Editing a minibinder against a Lentzea DUF3558 protein

Target, a DUF3558 domain-containing protein from Lentzea: MNRPKAVDLKTLDPCTLVTPEVKTALGVRLATPGTPDPEYGAGSKACGNNYEDRTYSSAIHTLLNGGVDRLKRTVGEAELTPLQVAGYPAYLDQRETKNIGPACDIYIDAHDGQLLLVSAFAFAEPKATADGACAQATKLANAVGPVLATK

Starting binder: DDEELFNKYKQQVHSIARRARYNGKVSEETKKELREIKKVFKKFLKSPDVDKEIVKYLLEVLDSLLKIQ

Co-folded model of the target and the binder:
């Protein structure tokens, strides 16, 4: 158990993590409520983000239907790279998917049975790469992780 | 407001694509979602506030997702 503070995500609006300070630091143009993914459990919420630099977009999701154990089963432990985000255990899944584009997902172990997902991705951007998506996701995760710890 | 709505739908398409990648399938419920998104994106082709090249690409992505099983 390595969390600085377990944060119950059931009532968290992930857009509140994208503070004015985060927006300024990362060049976030919009941070607006997104469409919840039904596979993330009842009550899950999303925040869609775009940037002044239009190469990548991002989203932050609350996953309420299982924690790290579920993540390892669904994504596969071999596909995940462990890291730390603001003292939280986190897991990175880098991918390039045919007909979709590059993406990178960082799952932050916020609470038993719950994850905060920070995802970055691109559509139709020739300069976009999976490494670039991971750089973007990592910047966002590191910026919102300290805010998460205050909740 | 077209930009905010477009941002929302871009995120939703990415979420669906993630599901399709992990599941290897696209459920009929998800295909209903995709068809509704497609109607909205066709309207974005007429919007001055949205990058039409990205909209056209996303329409191709939606068509590809709809063809999965």
């Amino acid at each position: 158990m390595n969390r600085p503070k377990a944060v119950d995500l059931k009532t968290l609006d992930p857009c509140t993590l994208v503070t004015p300070e985060v927006k300024t630091a990362l060049g976030v143009r919009l941070a607006t409520p997104g469409t919840p993914d039904p596979e993330y459990g009842a009550g899950s919420k999303a925040c869609g983000n775009n940037y002044e630099d239009r190469t990548y977009s991002s989203a932050i999701h609350t996953l309420l239907n299982g924690g790290v154990d579920r993540l390892k089963r669904t994504v596969g432990e071999a596909e995940l790279t462990p890291l730390q985000v603001a003292g939280y255990p986190a897991y990175l899944d880098q991918r390039e998917t045919k007909n979709i584009g590059p993406a990178c997902d960082i799952y932050i172990d916020a609470h038993d049975g719950q994850l905060l997902l920070v995802s970055a991705f691109a559509f139709a951007e020739p300069k976009a790469t999976a490494d670039g998506a991971c750089a973007q996701a990592t910047k966002l995760a590191n910026a919102v992780g300290p805010v998460l710890a205050t909740k | 407001d077209d930009e905010e709505l477009f941002n929302k739908y871009k995120q939703q398409v990415h979420s669906i694509a993630r599901r399709a990648r992990y599941n290897g399938k696209v459920s009929e419920e998800t295909k209903k979602e995709l068809r509704e998104i497609k109607k909205v994106f066709k309207k974005f082709l007429k919007s001055p506030d949205v990058d039409k090249e990205i909209v056209k690409y996303l329409l191709e992505v939606l068509d590809s997702l709809l063809k999965i099983q």

All structures and binding changes here are computed predictions, not measurements.

1. Q: Binder Arg21 lies against the like-charged target Arg95, Asp51 grazes target Arg54, and Leu58 rests on target Phe123. What does R21M/D51I/L58W do? A: Predicted affinity falls, so the starting binder remains the working design. Met21 adds target Thr97 and Ile100, Ile51 meets target Arg54, and Trp58 adds target Phe121. Binder Asn23 loses its hydrogen bond to target Glu39, but the contacts offer no clear culprit.

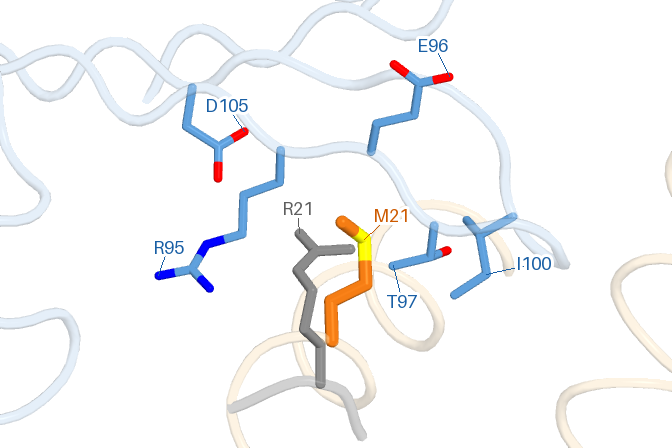
R21M near target Arg95, Thr97 and Ile100, with the old side chain gray, the new one orange and target residues blue. These views use one predicted model apiece and draw its polar contacts as dashes; the description keeps to bonds found in a majority of the models.

2. Q: Binder Gln11 touches target Gly34 and hydrogen-bonds to the Thr35 backbone, while binder Ser64 brushes target Asn99. How does Q11L/S64E fare? A: The mutant is predicted to bind worse. Leu11 fits against target Gly34, Ala46, Gly48 and Ala59, and Glu64 against target Asn99. Binder Glu4 and Asn7 lose some packing, so leucine may nudge the first helix, though either edit could be responsible.

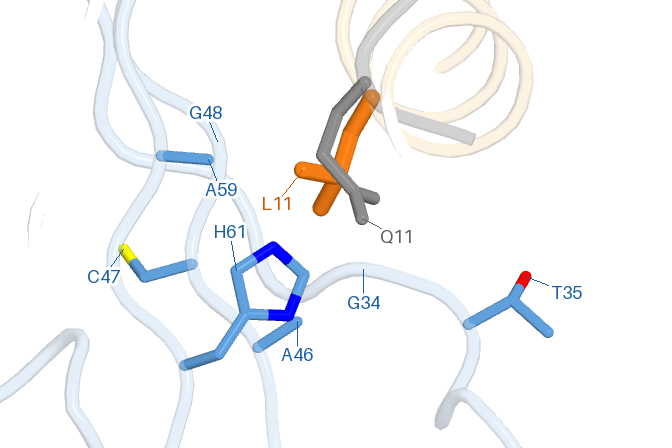
Q11L beside target Gly34, Ala46, Gly48 and Ala59.

3. Q: Binder Glu4 sits on target Leu30 and Thr32, and Leu58 on target Phe123. Binder Arg18 hydrogen-bonds to target Tyr40 and Tyr107 and forms a salt bridge with Asp105. What follows from E4H/R18W/L58W? A: Predicted affinity falls sharply, and the binder cannot be placed reliably. A rigid tryptophan may suit Arg18's polar site poorly, but its effect is not isolated.

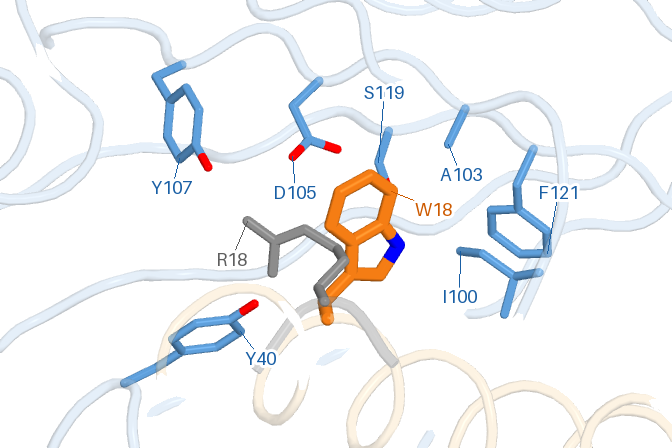
R18W with target Tyr40, Asp105 and Tyr107.

4. Q: Binder Asn7 touches target Asn50 and hydrogen-bonds to Thr32 and the Gly48 backbone, beside binder Glu4 on target Leu30 and Thr32. What about E4T/N7H? A: This mutant is predicted to bind worse. The binder shifts, neither new residue keeps a stable contact, and binder Glu3 loses its salt bridge to target Arg29. The pair seems to unseat the start of the first helix.

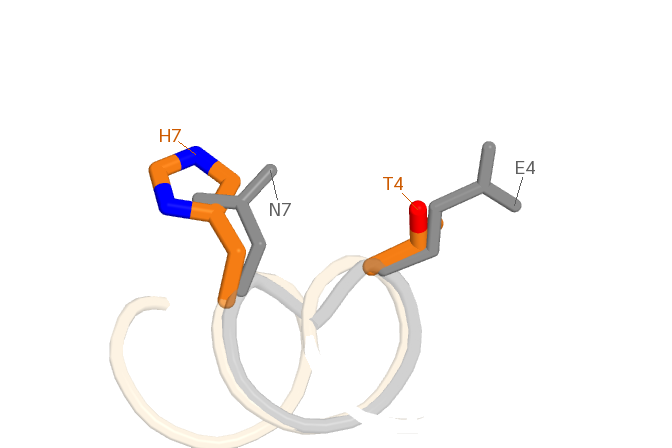
N7H and E4T, with the earlier binder overlaid on the mutant's pose.

5. Q: Binder Lys8 only skims target Pro33, Gly34 and Thr35. What happens when K8E reverses its charge? A: Predicted affinity falls. Glu8 finds no lasting partner, and the binder moves, taking its Glu3 and Glu4 off target Leu30. Added negative charge may be unwelcome near the target's acidic Asp37 and Glu39, though no direct contact shows this.

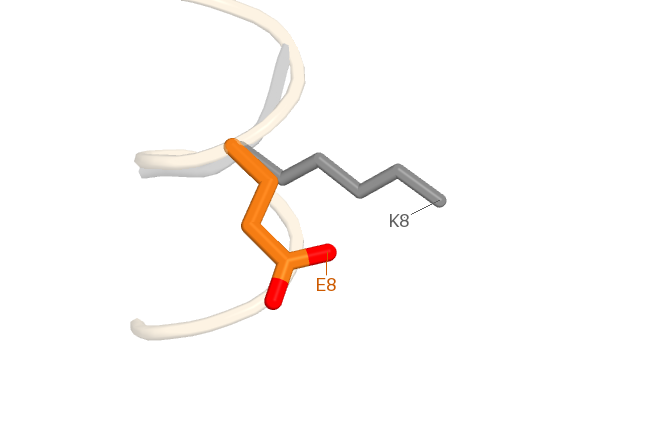
K8E, with the earlier binder overlaid on the mutant's pose.

6. Q: Binder Glu3 touches target Leu30 and pairs with Arg29. What is the effect of E3Q? A: The mutant is predicted to bind worse, and its position on the target becomes uncertain. Glutamine keeps glutamate's shape without its charge, which suggests that the salt bridge helps anchor the helix.

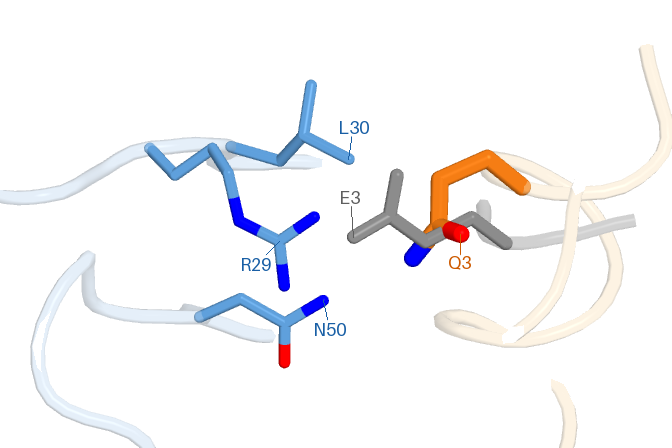
E3Q near target Arg29, Leu30 and Asn50.

7. Q: Binder Asn7 bonds to target Thr32 and Gly48, and Lys8 lightly contacts target Pro33 through Thr35. How does N7L/K8E compare? A: Predicted affinity falls. In a displaced pose, Leu7 just reaches target Phe123 and Glu8 holds nothing consistently. K8E alone also moves the binder and lowers predicted affinity, so this says little about leucine.

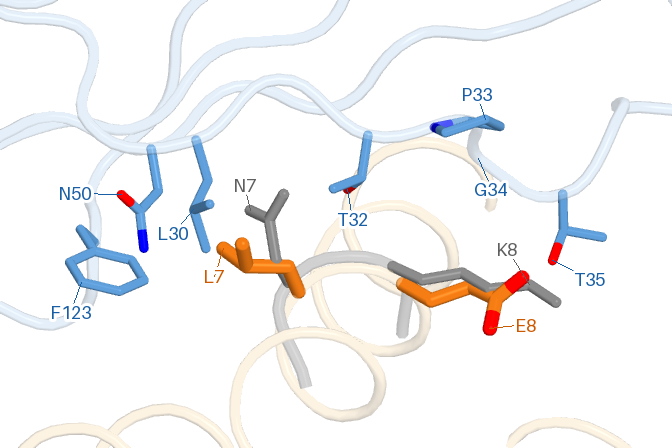
N7L and K8E with target Leu30, Thr32, Gly34 and Phe123.

8. Q: Binder Lys8 skirts target Gly34, Arg18 bonds to target Tyr40, Asp105 and Tyr107, and Leu58 leans on target Phe123. What comes of K8A/R18W/L58M? A: It is predicted to bind far worse, with no dependable pose. R18W is shared with mutant 3, making it the leading suspect, although both mutants also alter binder position 58.

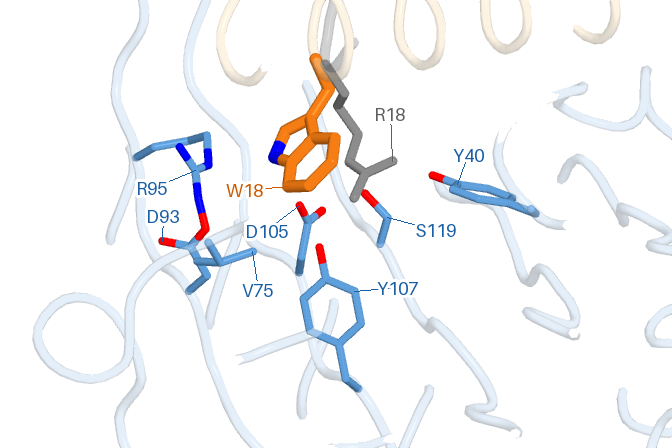
R18W near target Tyr40, Asp105 and Tyr107, with the mutant overlaid on the earlier pose.

9. Q: Next to binder Arg18 and its polar partners, Arg19 forms a salt bridge with target Asp37 and touches Pro38 and Glu39. Binder Tyr57 covers target Phe123 and Ala124. What does R18Y/R19M/Y57V bring? A: A fall in predicted affinity. Tyr18 still meets target Tyr40 and bonds to Tyr107, Met19 lies along target Asp37, Glu39 and Tyr40, and Val57 keeps tyrosine's partners. Losing the salt bridges to target Asp105 and Asp37 together is a plausible cost.

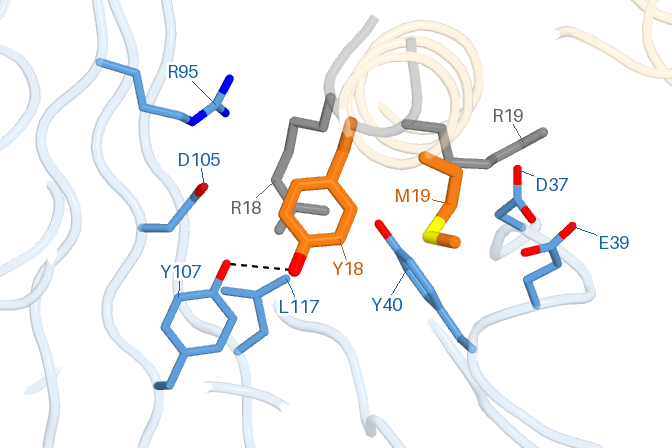
R18Y and R19M among target Asp37, Glu39, Tyr40, Asp105 and Tyr107.

10. Q: Binder Lys10 hydrogen-bonds to target Ser57, and binder Leu58 contacts target Phe123. What is predicted for K10M/L58Q? A: Predicted affinity rises greatly, and this becomes the working design. Met10 settles against target Phe121 and Phe123, while Gln58 hydrogen-bonds to the backbone of target Ala122 and Phe123. The edits look complementary: a flexible, oily chain covers the rings, and an amide satisfies the neighboring backbone. Their separate contributions are unknown.

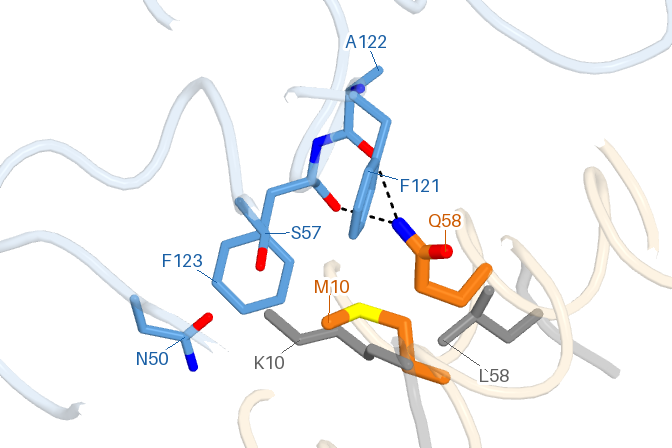
K10M and L58Q with target Ser57, Phe121, Ala122 and Phe123.

11. Q: Binder Glu3 still pairs with target Arg29 in the working design. What does E3P change? A: The mutant is predicted to bind worse. Pro3 makes no persistent contact with the target. As with E3Q, removing the acid that answers target Arg29 is the simplest explanation.

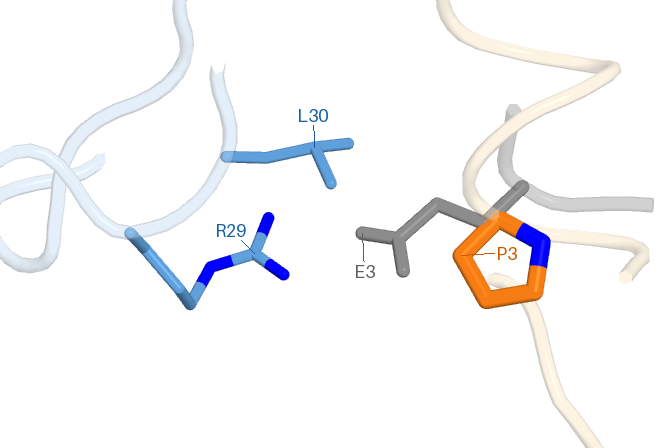
E3P beside target Arg29 and Leu30.

12. Q: Binder Gln11 now touches target Gly48 and Phe121 and hydrogen-bonds to the Ser58 backbone. How does Q11V perform? A: Predicted affinity rises, and the edit joins the working design. Val11 nestles against target Gly34 and Ala59. Binder Glu3 and Asn7 gain contact with target Leu30, and binder Phe6 with target Phe123. A compact nonpolar side chain probably lets the helix sit closer than glutamine, or the longer leucine of mutant 2, allows.

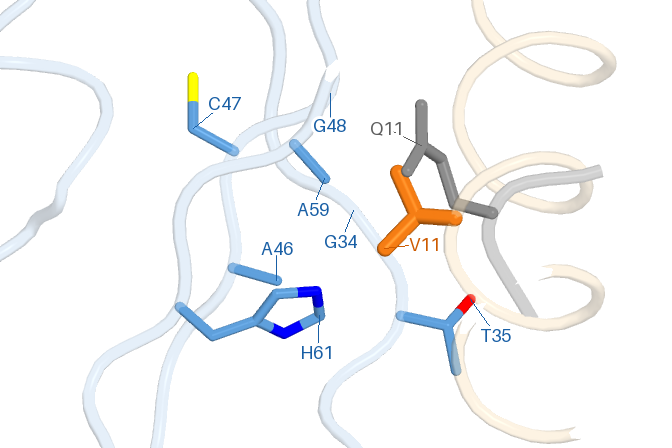
Q11V among target Gly34, Gly48 and Ala59.

13. Q: Binder Arg18 now bonds to target Tyr40, Ser119 and Asp105. Binder Arg21, against target Arg95, forms salt bridges with Glu79 and Asp93. Where does R18Q/R21K lead? A: To lower predicted affinity. Gln18 hydrogen-bonds to target Tyr40 and Tyr107, and both new residues touch target Arg95, but neither forms a salt bridge. Giving up charge pairing at both positions may be what hurts.

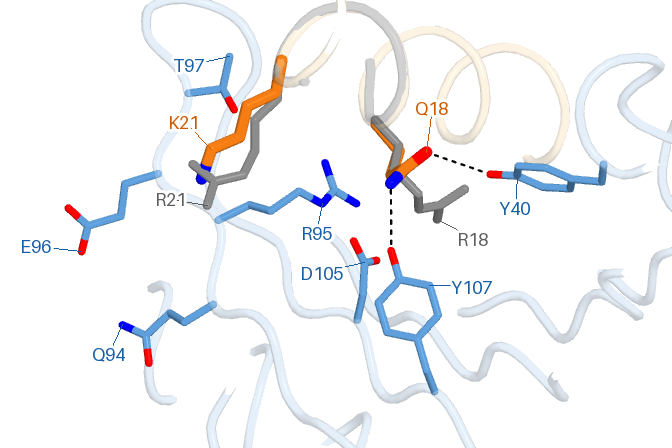
R18Q and R21K near target Tyr40, Arg95, Asp105 and Tyr107.

14. Q: Binder Lys8 rests on target Gly34 and Thr35, Tyr57 spans target Ala122 through Ala124, and Glu60 has no regular partner. What results from K8S/Y57M/E60H? A: The mutant is predicted to bind much worse. Ser8 hydrogen-bonds to target Thr35, Met57 keeps only target Phe123, and His60 stays unengaged. Binder Phe6 and Met10 also lose contact with target Phe123 and Phe121, respectively. Thinner cover over these rings could explain the drop, though no edit is isolated.

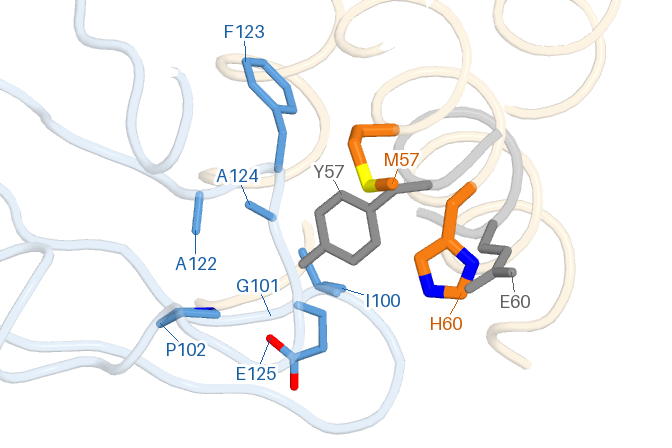
Y57M and E60H with target Ala122, Phe123 and Ala124.

15. Q: Binder Asn7 touches target Leu30 and bonds to Thr32 and Gly48. Binder Tyr22 lies on target Thr74 and Val75 and bonds to Asp93, Asp105 and Tyr107, while binder Phe44 has no stable target contact. What does N7L/Y22N/F44L do? A: It is predicted to bind better, and all three edits enter the working design. Leu7 spreads over target Leu30, Thr32, Gly48, Asn49 and Asn50, Asn22 hydrogen-bonds to target Arg95, and Leu44 remains outside the interface. Binder Arg21 gains a salt bridge with target Asp105, losing the one with Glu79. Leucine's broader packing and the room left by tyrosine may both help.

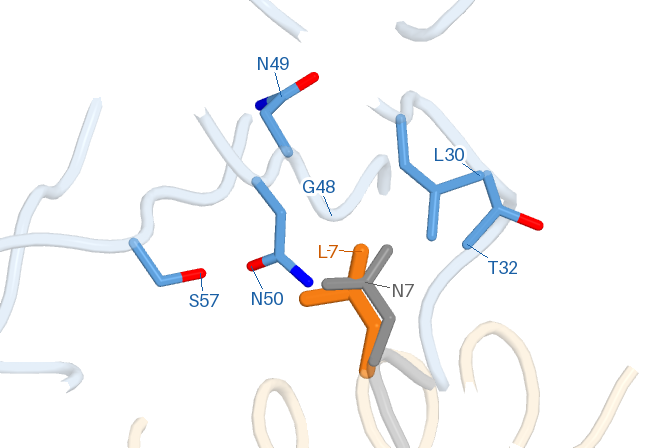
N7L with target Leu30, Thr32, Gly48, Asn49 and Asn50.

16. Q: Binder Val11 sits on target Gly34 and Ala59, Asn22 bonds to target Arg95, and Leu65 touches target Ile100. How does V11H/N22K/L65R turn out? A: Predicted affinity falls steeply. His11 turns toward target Gly48, Asn49 and Phe121, bonding to Ser57 and the Ser58 backbone, and binder Lys8 loses its hold on target Gly34 and Thr35. Lys22 approaches the like-charged target Arg70, and Arg65 trades target Ile100 for Asn99. Crowding, repulsion and lost hydrophobic contact could each contribute.

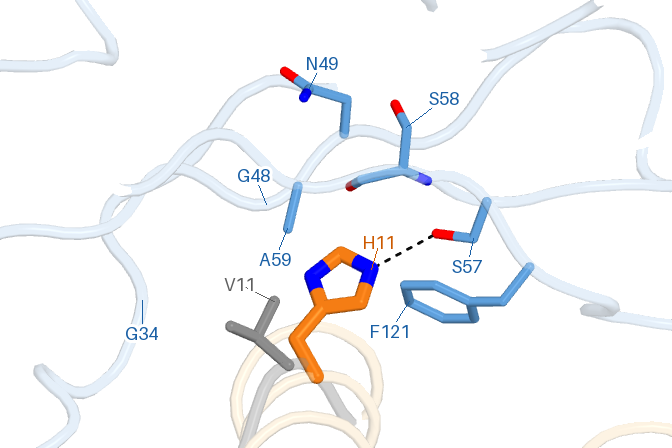
V11H among target Gly34, Gly48, Ser57 and Phe121.

17. Q: Binder Glu4 contacts target Leu30 and Thr32, Ala17 contacts target Ile100, and Arg18 bonds to target Tyr40, Ser119 and Asp105. What about E4H/A17V/R18A? A: Predicted affinity is about unchanged, and the working design stays. His4 keeps glutamate's partners, Val17 adds target Phe121, and Ala18 scarcely reaches target Tyr40 and Asp105. Arg18 is therefore dispensable in this combination, perhaps because new packing compensates or binder Arg21 can also serve target Asp105.

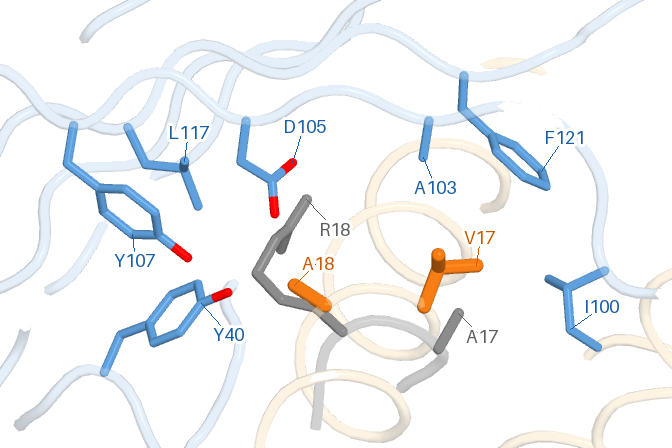
R18A and A17V near target Tyr40, Ile100, Asp105 and Phe121.

18. Q: Binder Arg19 pairs with target Asp37 and touches Glu39, while binder Arg21 pairs with target Asp93 and Asp105. What is the effect of R19K/R21K? A: Predicted affinity holds roughly level, and the arginines are retained. Lys19 forms salt bridges with target Asp37 and Glu39, and Lys21 keeps both aspartate partners but loses target Thr97. Positive charge seems to matter more here than which residue supplies it.

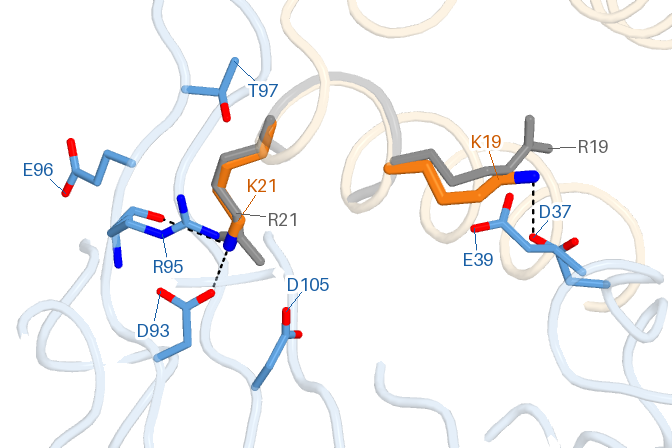
R21K and R19K with target Asp37, Glu39, Asp93 and Asp105.

19. Q: Binder Tyr57 lies across target Ala122, Phe123 and Glu125. What happens when Y57F removes its hydroxyl? A: The mutant is predicted to bind about as well, and tyrosine stays. Phe57 keeps the same partners, suggesting that the ring does the work.

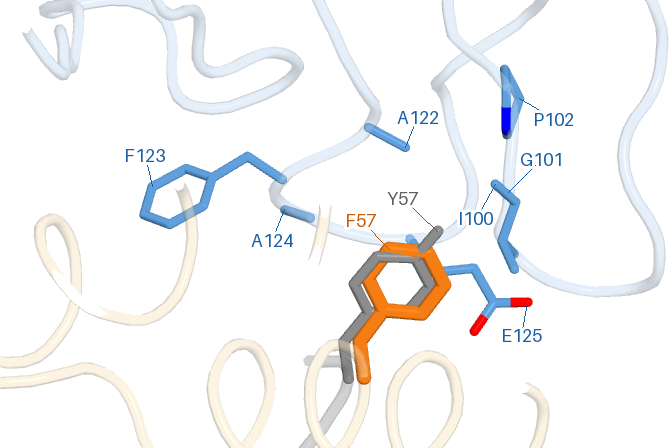
Y57F beside target Ala122, Phe123 and Glu125.

The best design overall is mutant 15, which carries N7L/K10M/Q11V/Y22N/F44L/L58Q. It is predicted to bind far better than the starting binder, with a confidently modelled interface.

Final binder: DDEELFLKYMVQVHSIARRARNNGKVSEETKKELREIKKVFKKLLKSPDVDKEIVKYQLEVLDSLLKIQ

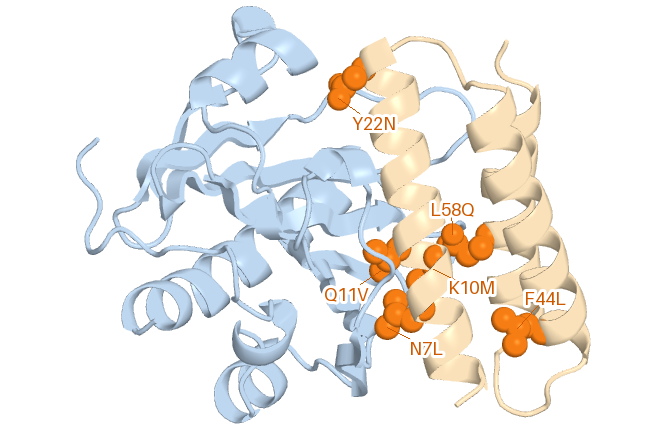
The final complex, with the target pale blue, the binder pale orange and side chains that differ from the start as orange spheres.

For this target, the predictions favor nonpolar packing flanked by matched charges, supplied by the binder's first and third helices. The largest predicted gain comes from binder Met10 over target Phe121 and Phe123, together with Gln58 bonding to the adjacent target backbone. An aromatic ring at binder position 57 adds cover. Small, nonpolar Val11 suits target Gly34 and Ala59, and Leu7 fits the surface from target Leu30 to Asn50, although it arrives with other edits.

Among the charges, the predictions favor an acid at binder position 3 for target Arg29, and arginine or lysine at 19 and 21 for target Asp37, Glu39, Asp93 and Asp105. Binder Arg18 fits its polar site but can be replaced in at least one combination.

They argue against removing the acid at binder position 3 or adding one at 8. Less certainly, since these edits come in groups, they also disfavor tryptophan at 18, larger side chains at 11, nonaromatic residues at 57, and lysine at 22 near target Arg70.